Recognition of an Iris glutathione S-transferase by an antibody Fv

The chemical problem at this site is to complement a largely helical surface on which acidic, basic and neutral polar groups lie among small hydrophobic patches. A binder must cover those patches without leaving buried polar groups unpaired. The target is glutathione S-transferase zeta class-like isoform X1 from Iris pallida, possibly one domain of the full protein.

Target sequence: MGDKFSRDEKIAWSQHHIARGFTALEKLLKGSAGKYATGDEPLLADVFLAPQIFAAINRFQMDMSAYPTLARINEAYDELPAFQAALPARQPDAPSSA

Starting antibody Fv: VH: EVQLLESGGGLVQPGGSLRLSCAASGFTFSYYPMNWVRQAPGKGLEWVSSIKAYTGKTYYADSLKGRFTISRDNSKNTLYLQMNSLRAEDTAVYYCARLRNNNAKIWGQGTLVTVSS VL: QSVLTQPPSASGTPGQRVTISCTGTSSDAVDLESLSWYQQLPGTAPKLLIYGDNNRPSGVPNRFSGSKSGTSASLAISGLRSEDFADYYCGTYDFILRRNVFGGGTRLEIK

Predicted starting complex, target first:
């Protein structure tokens, strides 16, 4: 622990790395997304993406307005009961714990 | 400067209607879900309704569903609450609020609705 | 019924430290990590005081802090001042019901 980052510094570091990934994902998904990441039905990509966006918002307090495609898809995820039952707050597999 | 400014409150008789407006400025309104929250005199905060930014999906407190309708006009940066069949228990200050995004949570100053004979 | 429970009142003297609790009482997925605290001074709108676990917006003094333990969140106010007389609310998003929820509020008296 020594002179490692404070809690605020660890959160800021995680936010920075998540933001880089979301910027790249926003560009990739802008042309191909439908209601969900790759179309109008949830697929495997959505299963991985939904918990990452959830953690970004709720654990790392990120503003998704910078990623309008991801933000829109996440609003669609909010309506899926299966995705609500699998929320990362109930599972310790958040993608940004590194 | 980010601001939310409510209007349209006033005195109305039971069974009447009012439409509240909330003018947003200083941010890209269309990017954010929006909320109405009310506070009866001497009471706590009670969430009333919300509308999603992208899907447009609307949500209402269970006791209010059917009487109130939330809507938004992104071209005018304005949130609305249509309140019909008003009752005395709807007397409250009504706040417009942006609550979902963390460090950017914003409350308006509120508009008073009084429902009284 | 509120899914977030706060004591209805709290009190302290100038310079003292007080805490205000906010406890989830529902089996719903109320996420305490996204929980915020709001200060409402008499006659004014609520103002964001703490967001997330312990993040302060610009202009909020560091004598205001948040913490989480188990199923509860706490707002701590150190170095109490007479201007801290206010109502304090916790609030979060309920992901099952898809609605914002608030605690009942705590009136802080400064003696």
């Amino acid at each position: 622990m020594g002179d490692k980052f404070s809690r605020d510094e660890k959160i800021a570091w995680s936010q920075h790395h998540i933001a880089r990934g979301f910027t790249a994902l926003e560009k990739l998904l802008k042309g191909s997304a439908g209601k969900y990441a790759t179309g109008d039905e949830p697929l495997l990509a959505d299963v991985f993406l939904a918990p990452q966006i959830f953690a970004a918002i709720n654990r790392f307090q990120m503003d998704m307005s910078a990623y309008p495609t991801l933000a829109r898809i996440n609003e669609a995820y909010d309506e899926l009961p299966a995705f609500q039952a699998a929320l990362p707050a109930r599972q310790p597999d958040a993608p940004s714990s590194a | 400067e980010v601001q939310l400014l409510e209007s349209g409150g006033g005195l109305v008789q039971p069974g009447g209607s009012l439409r509240l407006s909330c003018a947003a400025s200083g941010f890209t309104f269309s990017y954010y879900p929006m909320n109405w929250v009310r506070q009866a005199p001497g009471k706590g905060l009670e969430w009333v309704s919300s509308i999603k930014a992208y899907t447009g999906k609307t949500y209402y407190a269970d006791s209010l569903k059917g009487r109130f309708t939330i809507s938004r006009d992104n071209s005018k940066n304005t949130l609305y609450l249509q309140m019909n069949s008003l009752r005395a228990e709807d007397t409250a200050v009504y706040y417009c609020a942006r609550l979902r995004n963390n460090n950017a949570k914003i409350w308006g100053q509120g508009t008073l609705v009084t429902v009284s004979s | 019924q509120s899914v977030l429970t706060q004591p209805p009142s709290a009190s302290g003297t100038p310079g003292q430290r007080v805490t205000i609790s906010c406890t989830g009482t529902s089996s719903d997925a109320v996420d305490l990590e996204s929980l915020s605290w709001y200060q409402q001074l008499p006659g004014t709108a609520p103002k964001l005081l703490i967001y997330g676990d312990n993040n302060r917006p610009s202009g909020v003094p560091n004598r205001f802090s948040g913490s989480k333990s188990g199923t509860s969140a706490s707002l701590a106010i150190s170095g109490l001042r007479s201007e801290d007389f206010a109502d304090y609310y916790c609030g979060t998003y309920d992901f099952i019901l898809r609605r914002n929820v608030f605690g009942g509020g705590t009136r802080l008296e400064i003696k």

All structures and outcomes here are computed rather than measured, and real binding may differ. Numbering is sequential along each chain. Each step alters the working design, the best so far, and is judged against it.

1. The change is heavy-chain Y to R at position 31, in CDR-H1, where the tyrosine rests against target S65. Predicted affinity rises, and the variant becomes the working design. The arginine keeps that contact, reaches P68 and hydrogen-bonds to the S65 backbone. Its long stem and terminal donors probably let it serve both purposes.

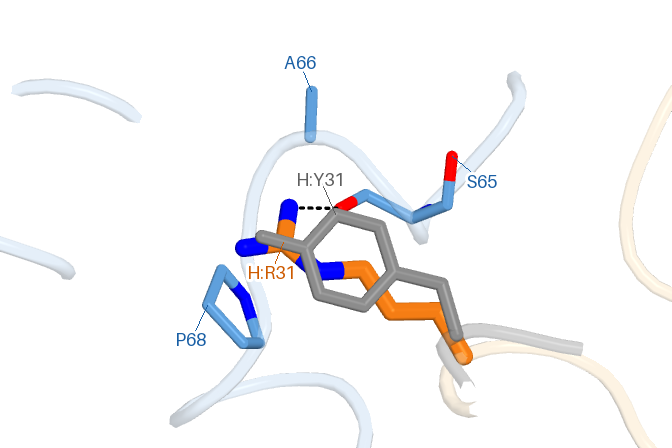
Heavy-chain Y to R at position 31, with the old side chain gray, the new one orange and target S65, A66 and P68 blue. The close-ups each come from a single predicted structure, whose polar contacts are dashed; the description keeps to bonds found in a majority of the models.

2. Heavy-chain A53, in CDR-H2, hydrogen-bonds through its backbone to target E75, and the change is A to N. According to the prediction, this variant binds far worse, so alanine stays. The backbone bond survives, while light-chain R98 stops packing against target D78. These contacts hardly explain so large a loss, though the position may have little room.

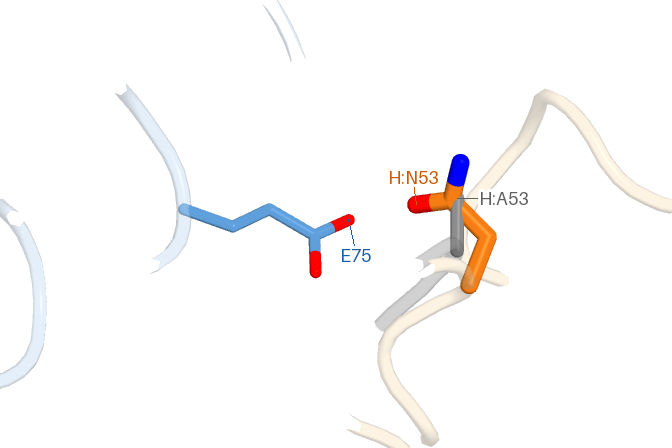
Heavy-chain A to N at position 53, beside target E75.

3. This step combines heavy-chain Y to W at position 32, heavy-chain A to R at 53 and light-chain Y to W at 51. The original residues hydrogen-bond to target D63 and S65, hydrogen-bond to E75, and touch Q61, respectively. The modelled complex is much less stable, and the changes are dropped. No reliable binding arrangement emerges. Added bulk is a plausible cause, but no single change can be blamed.

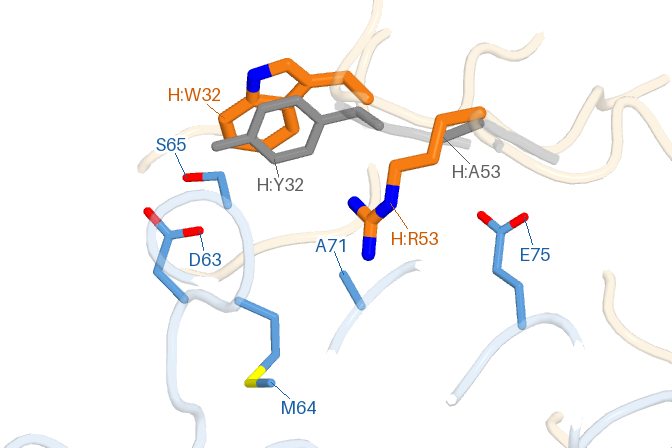
Heavy-chain Y to W at position 32 and A to R at 53, with target D63, M64, S65, A71 and E75.

4. The changes are heavy-chain T to Y at position 55 and, in CDR-L3, light-chain F to Y at 95 and R to K at 98. The threonine hydrogen-bonds to target E75, the phenylalanine lies on F54, and the arginine engages D78 and E79. The binder is now expected to bind more readily, and all three are kept. Heavy-chain Y55 spans target R72 and E75, hydrogen-bonding to both. Light-chain Y95 covers target F54, L87 and A89 and bonds to the A89 backbone, while K98 rests on D78 without the former salt bridge to E79. The tyrosines plausibly help by combining packing with polar contacts, although their shares cannot be separated.

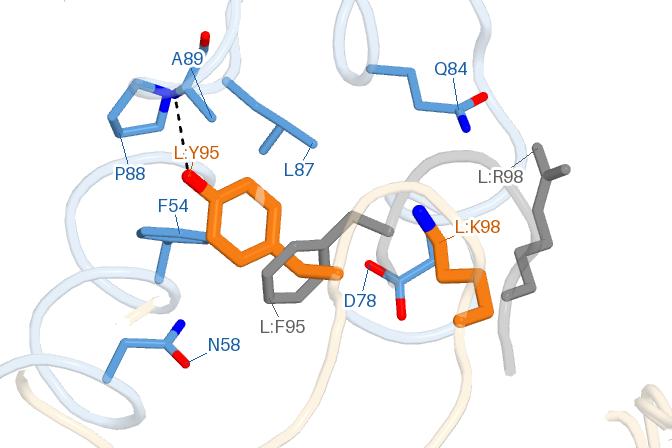
Light-chain F to Y at position 95 and R to K at 98, with target F54, D78, Q84, L87 and A89.

5. Heavy-chain K52 lies against target E75 and forms a salt bridge with D78. Changing K to R leaves predicted affinity about level, and lysine is retained. Arginine reproduces both contacts, and light-chain D94 gains a salt bridge with target R90. Either cation apparently suits this acidic patch.

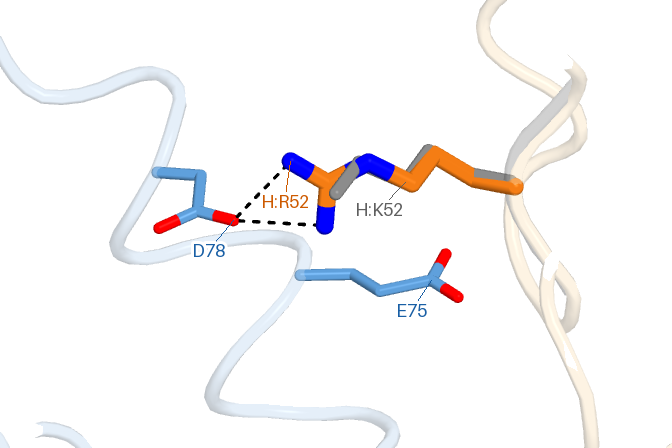
Heavy-chain K to R at position 52, with target E75 and D78.

6. Heavy-chain Y to F at position 54 accompanies light-chain N to W at 55 and I to K at 96. The tyrosine covers target P68, A71, R72 and E75, the asparagine grazes Q61, and the isoleucine rests on R90. The prediction is for weaker binding, and none is kept. The binder shifts, and the phenylalanine loses P68, while the tryptophan meets I11 and Q61. The lysine scarcely reaches R90, perhaps through charge repulsion, but the causes remain entangled.

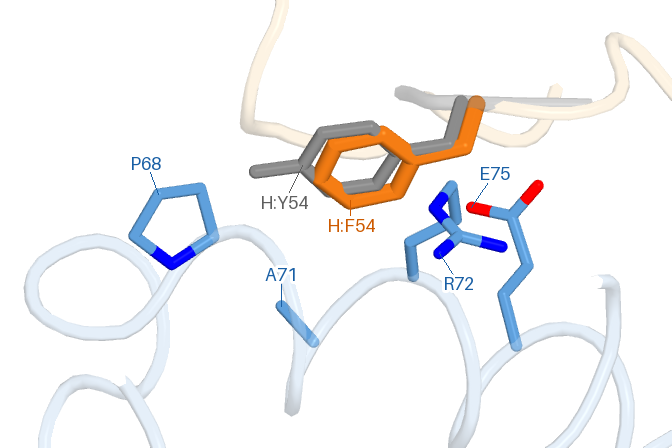
Heavy-chain Y to F at position 54, with target P68, A71, R72 and E75.

7. Heavy-chain Y to L at position 54 replaces the same ring, which spans target P68 to E75. Following this change, the computed complex is far less stable, so tyrosine remains. The binder has no dependable placement. Leucine probably cannot match the broad, flat face that tyrosine lays along the helix.

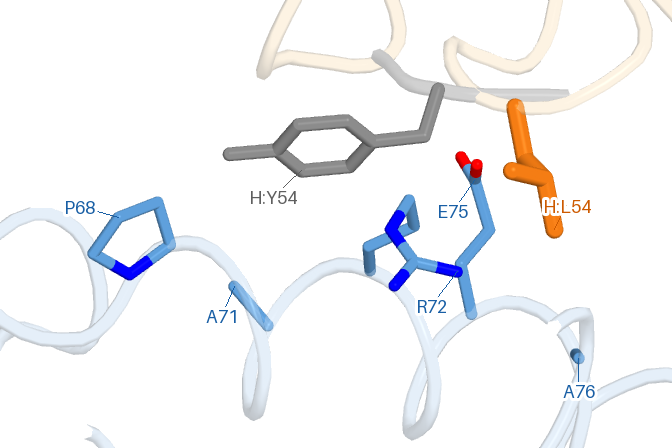
Heavy-chain Y to L at position 54, with target P68, A71, R72, E75 and A76.

8. Heavy-chain R to V at position 31 replaces the side chain touching target S65 and P68. The binder is predicted to bind less readily, and arginine stays. Valine touches only S65, being apparently too short for P68 and lacking a side-chain donor. Heavy-chain Y54 also loses P68, and the light chain gives up bonds to target Q61 and R7 while gaining one to D78.

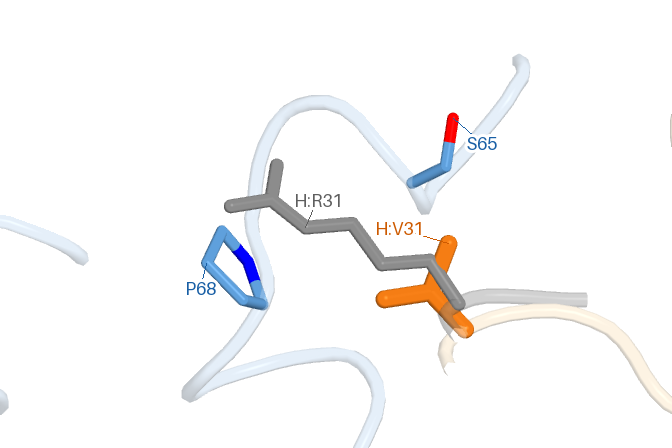
Heavy-chain R to V at position 31, with target S65 and P68.

9. Heavy-chain Y to R at both positions 54 and 55 joins light-chain I to D at 96. The rings cover target R72 and E75, and the isoleucine contacts R90. Predicted affinity falls sharply, and the set is discarded. The geometry is uncertain, but lost aromatic packing and new positive charge near R72 could both contribute.

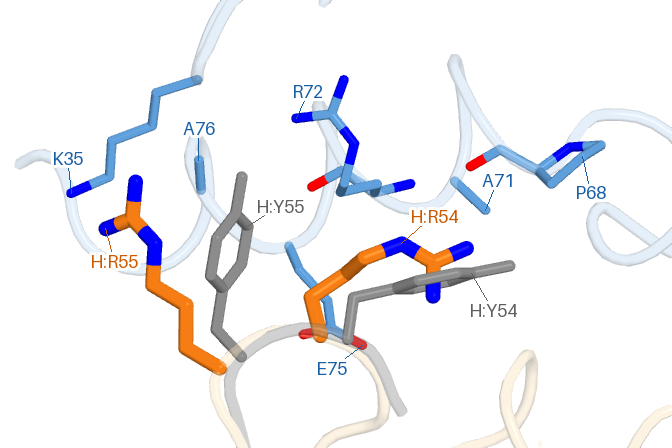
Heavy-chain Y to R at positions 54 and 55, overlaid on the earlier pose, with target K35, P68, R72 and E75.

10. Heavy-chain N101, in CDR-H3, only brushes target I57 and M62, and the change is N to L. According to the prediction, binding weakens, so asparagine is retained. Leucine does pack against I57, which leaves the loss unexplained by contacts. Asparagine may better support the loop's shape.

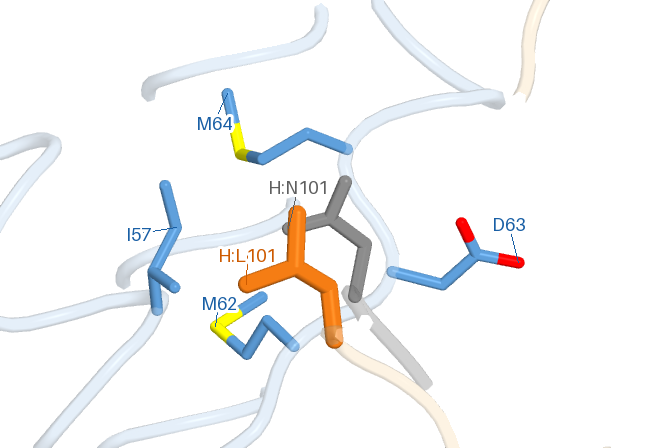
Heavy-chain N to L at position 101, with target I57, M62, D63 and M64.

11. The changes are heavy-chain Y to M at position 32, heavy-chain Y to D at 54 and light-chain Y to L at 95. These tyrosines contact target D63 and S65, the helix around R72, and the F54 patch, respectively. The modelled complex is much less stable, and all three tyrosines stay. No trustworthy pose results, perhaps because several separate patches lose their aromatic cover together.

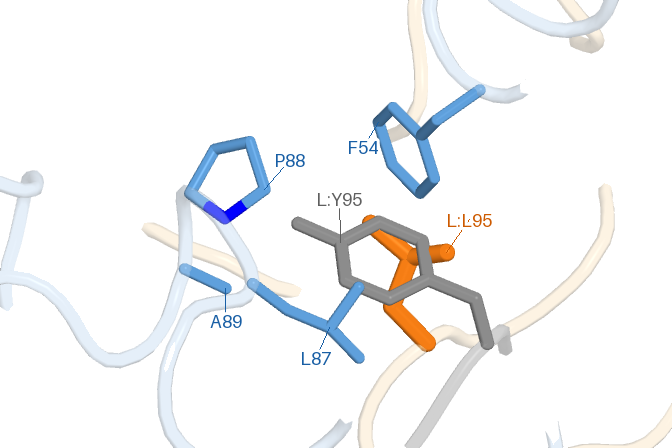
Light-chain Y to L at position 95, overlaid on the earlier pose, with target F54, L87, P88 and A89.

12. The same tyrosines, with the same contacts, are changed differently: heavy-chain Y to E at positions 32 and 54, and light-chain Y to I at 95. The binder is expected to bind far less readily, and the set is rejected. Its placement is unresolved. Besides the loss of the rings, carboxylates near target D63 and E75 may be repelled.

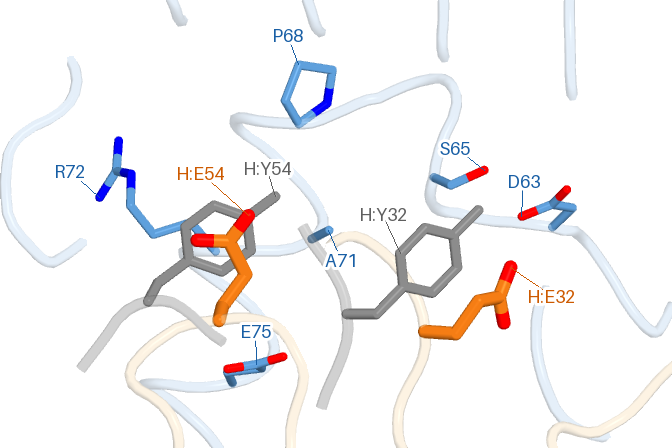
Heavy-chain Y to E at positions 32 and 54, with target D63, S65, R72 and E75.

13. Heavy-chain Y to M at position 32 now stands alone, replacing a residue that hydrogen-bonds to target D63 and S65. Predicted affinity is essentially unchanged, and the working design keeps tyrosine. Methionine hardly meets either residue, while heavy-chain N101 gains contact with target Q61. Those hydrogen bonds thus seem dispensable, which points to the other two changes in step 11.

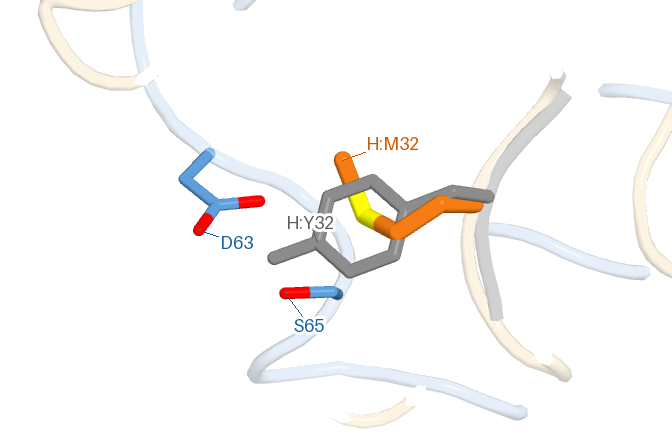
Heavy-chain Y to M at position 32, with target D63 and S65.

14. Heavy-chain A to H at position 53 and Y to N at 55 join light-chain G to H at 52. The alanine bonds to target E75, the tyrosine to R72 and E75, and the glycine skims Q61. The prediction is for much poorer binding, and none is adopted. With no credible pose to inspect, crowding and loss of the ring are only possible explanations.

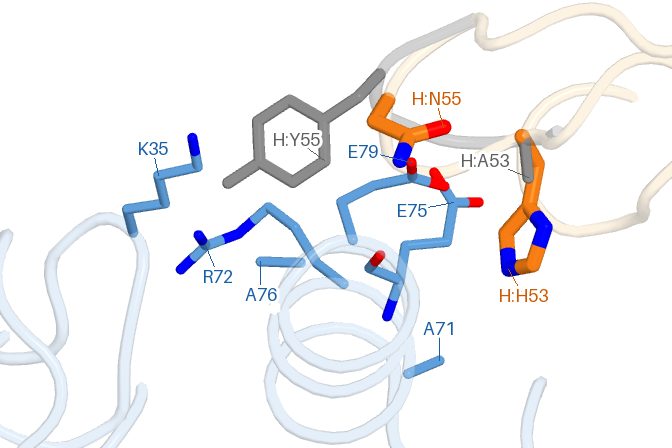
Heavy-chain A to H at position 53 and Y to N at 55, overlaid on the earlier pose, with target A71, R72, E75 and E79.

15. Light-chain Y to I at position 51 alters a framework residue lying against target Q61. Following this change, the computed complex is more stable, and it becomes the working design. Isoleucine still touches Q61, and the new contacts are in the heavy chain: K57 forms a salt bridge with target E79, R100 hydrogen-bonds to N58, and N101 pairs backbone to backbone with M64. The smaller side chain may let neighbouring loops settle closer.

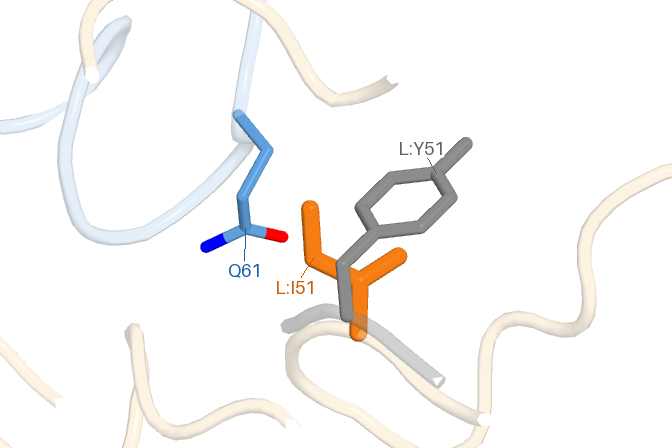
Light-chain Y to I at position 51, beside target Q61.

16. Heavy-chain R to D at position 31 reverses the charge of the residue contacting target S65 and P68. The binder is predicted to bind much less readily, so arginine stays. Aspartate loses S65 and only grazes P68. Heavy-chain Y54 loses P68, and the CDR-H3 bonds to target N58 and M64 disappear. A short acid presumably supplies neither the reach nor the donor that suit this spot.

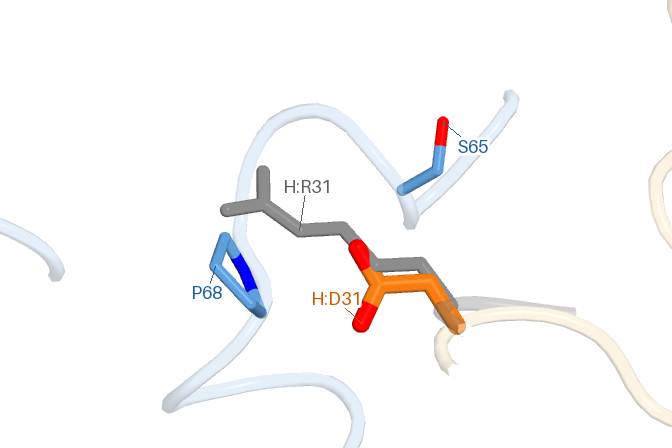
Heavy-chain R to D at position 31, with target S65 and P68.

17. Light-chain S34, in CDR-L1, sits against target N58, and their backbones share a hydrogen bond. Changing S to N lowers predicted affinity, and serine is kept. Asparagine bonds to the I57 and N58 backbones and touches Q61, which light-chain N55 now also binds. However, heavy-chain N103 loses target Q61, and heavy-chain K57 loses its salt bridge to E79. The local gains seem to displace more useful contacts.

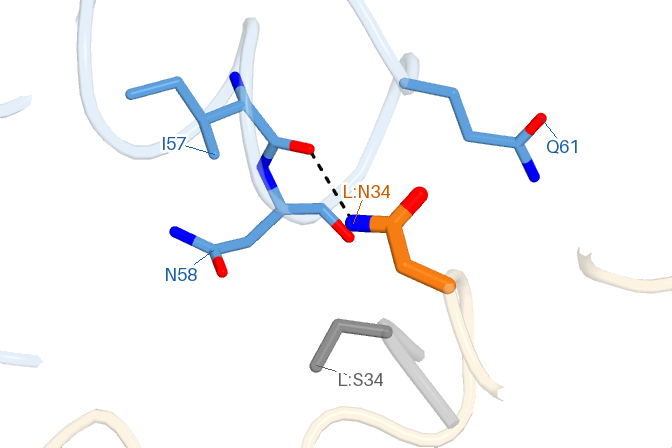
Light-chain S to N at position 34, with target I57, N58 and Q61.

18. Heavy-chain Y to P at position 55 replaces a residue that packs against and hydrogen-bonds to target R72 and E75. According to the prediction, the variant binds far worse, and tyrosine remains. No convincing pose is found. Proline lacks both the aromatic ring and a backbone NH, so it probably forfeits the bond to E75 and may distort the loop.

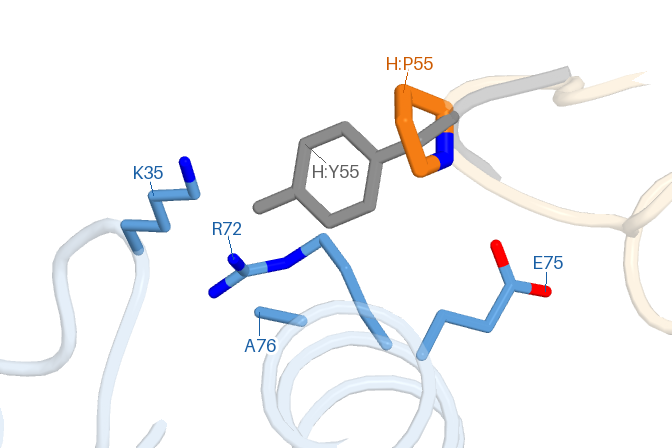
Heavy-chain Y to P at position 55, overlaid on the earlier pose, with target K35, R72, E75 and A76.

The best design is that of step 15, carrying heavy-chain R31 and Y55 and light-chain I51, Y95 and K98. It is predicted to bind far better than the starting design, and its interface is modelled with confidence.

Final sequence: VH: EVQLLESGGGLVQPGGSLRLSCAASGFTFSRYPMNWVRQAPGKGLEWVSSIKAYYGKTYYADSLKGRFTISRDNSKNTLYLQMNSLRAEDTAVYYCARLRNNNAKIWGQGTLVTVSS VL: QSVLTQPPSASGTPGQRVTISCTGTSSDAVDLESLSWYQQLPGTAPKLLIIGDNNRPSGVPNRFSGSKSGTSASLAISGLRSEDFADYYCGTYDYILKRNVFGGGTRLEIK

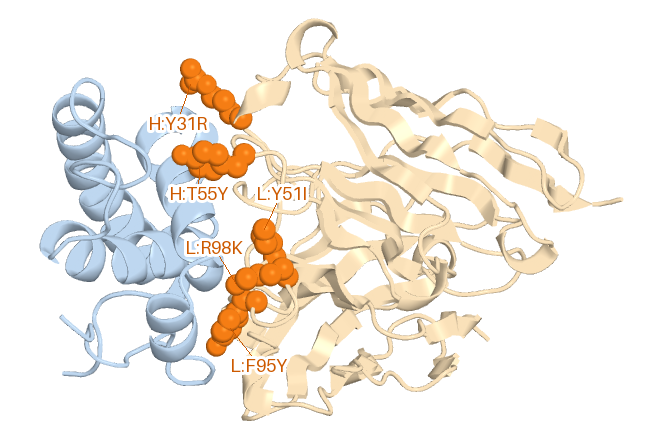
The final complex, with the target pale blue, the binder pale orange and side chains that differ from the start as orange spheres.

The predictions favor broad aromatic cover of the target helix around R72 and E75, supplied by heavy-chain Y54 and Y55, with a small residue at 53 and backbone bonds to E75. They favor a long hydrogen-bond donor at heavy-chain 31, reaching target S65 and P68. Target D78 and E79 are met by cations at heavy-chain 52 and 57 and light-chain 98, and the F54 patch by light-chain Y95, although that tyrosine is never tested alone. Around target N58 and Q61, isoleucine at light-chain 51, serine at light-chain 34 and asparagine at heavy-chain 101 are preferred, while heavy-chain 32 tolerates methionine.

On the heavy chain, the predictions argue against short or acidic residues at 31, larger ones at 53, loss of the ring at 54 and proline at 55. They also caution against adding a local contact at the expense of those made by neighbouring loops.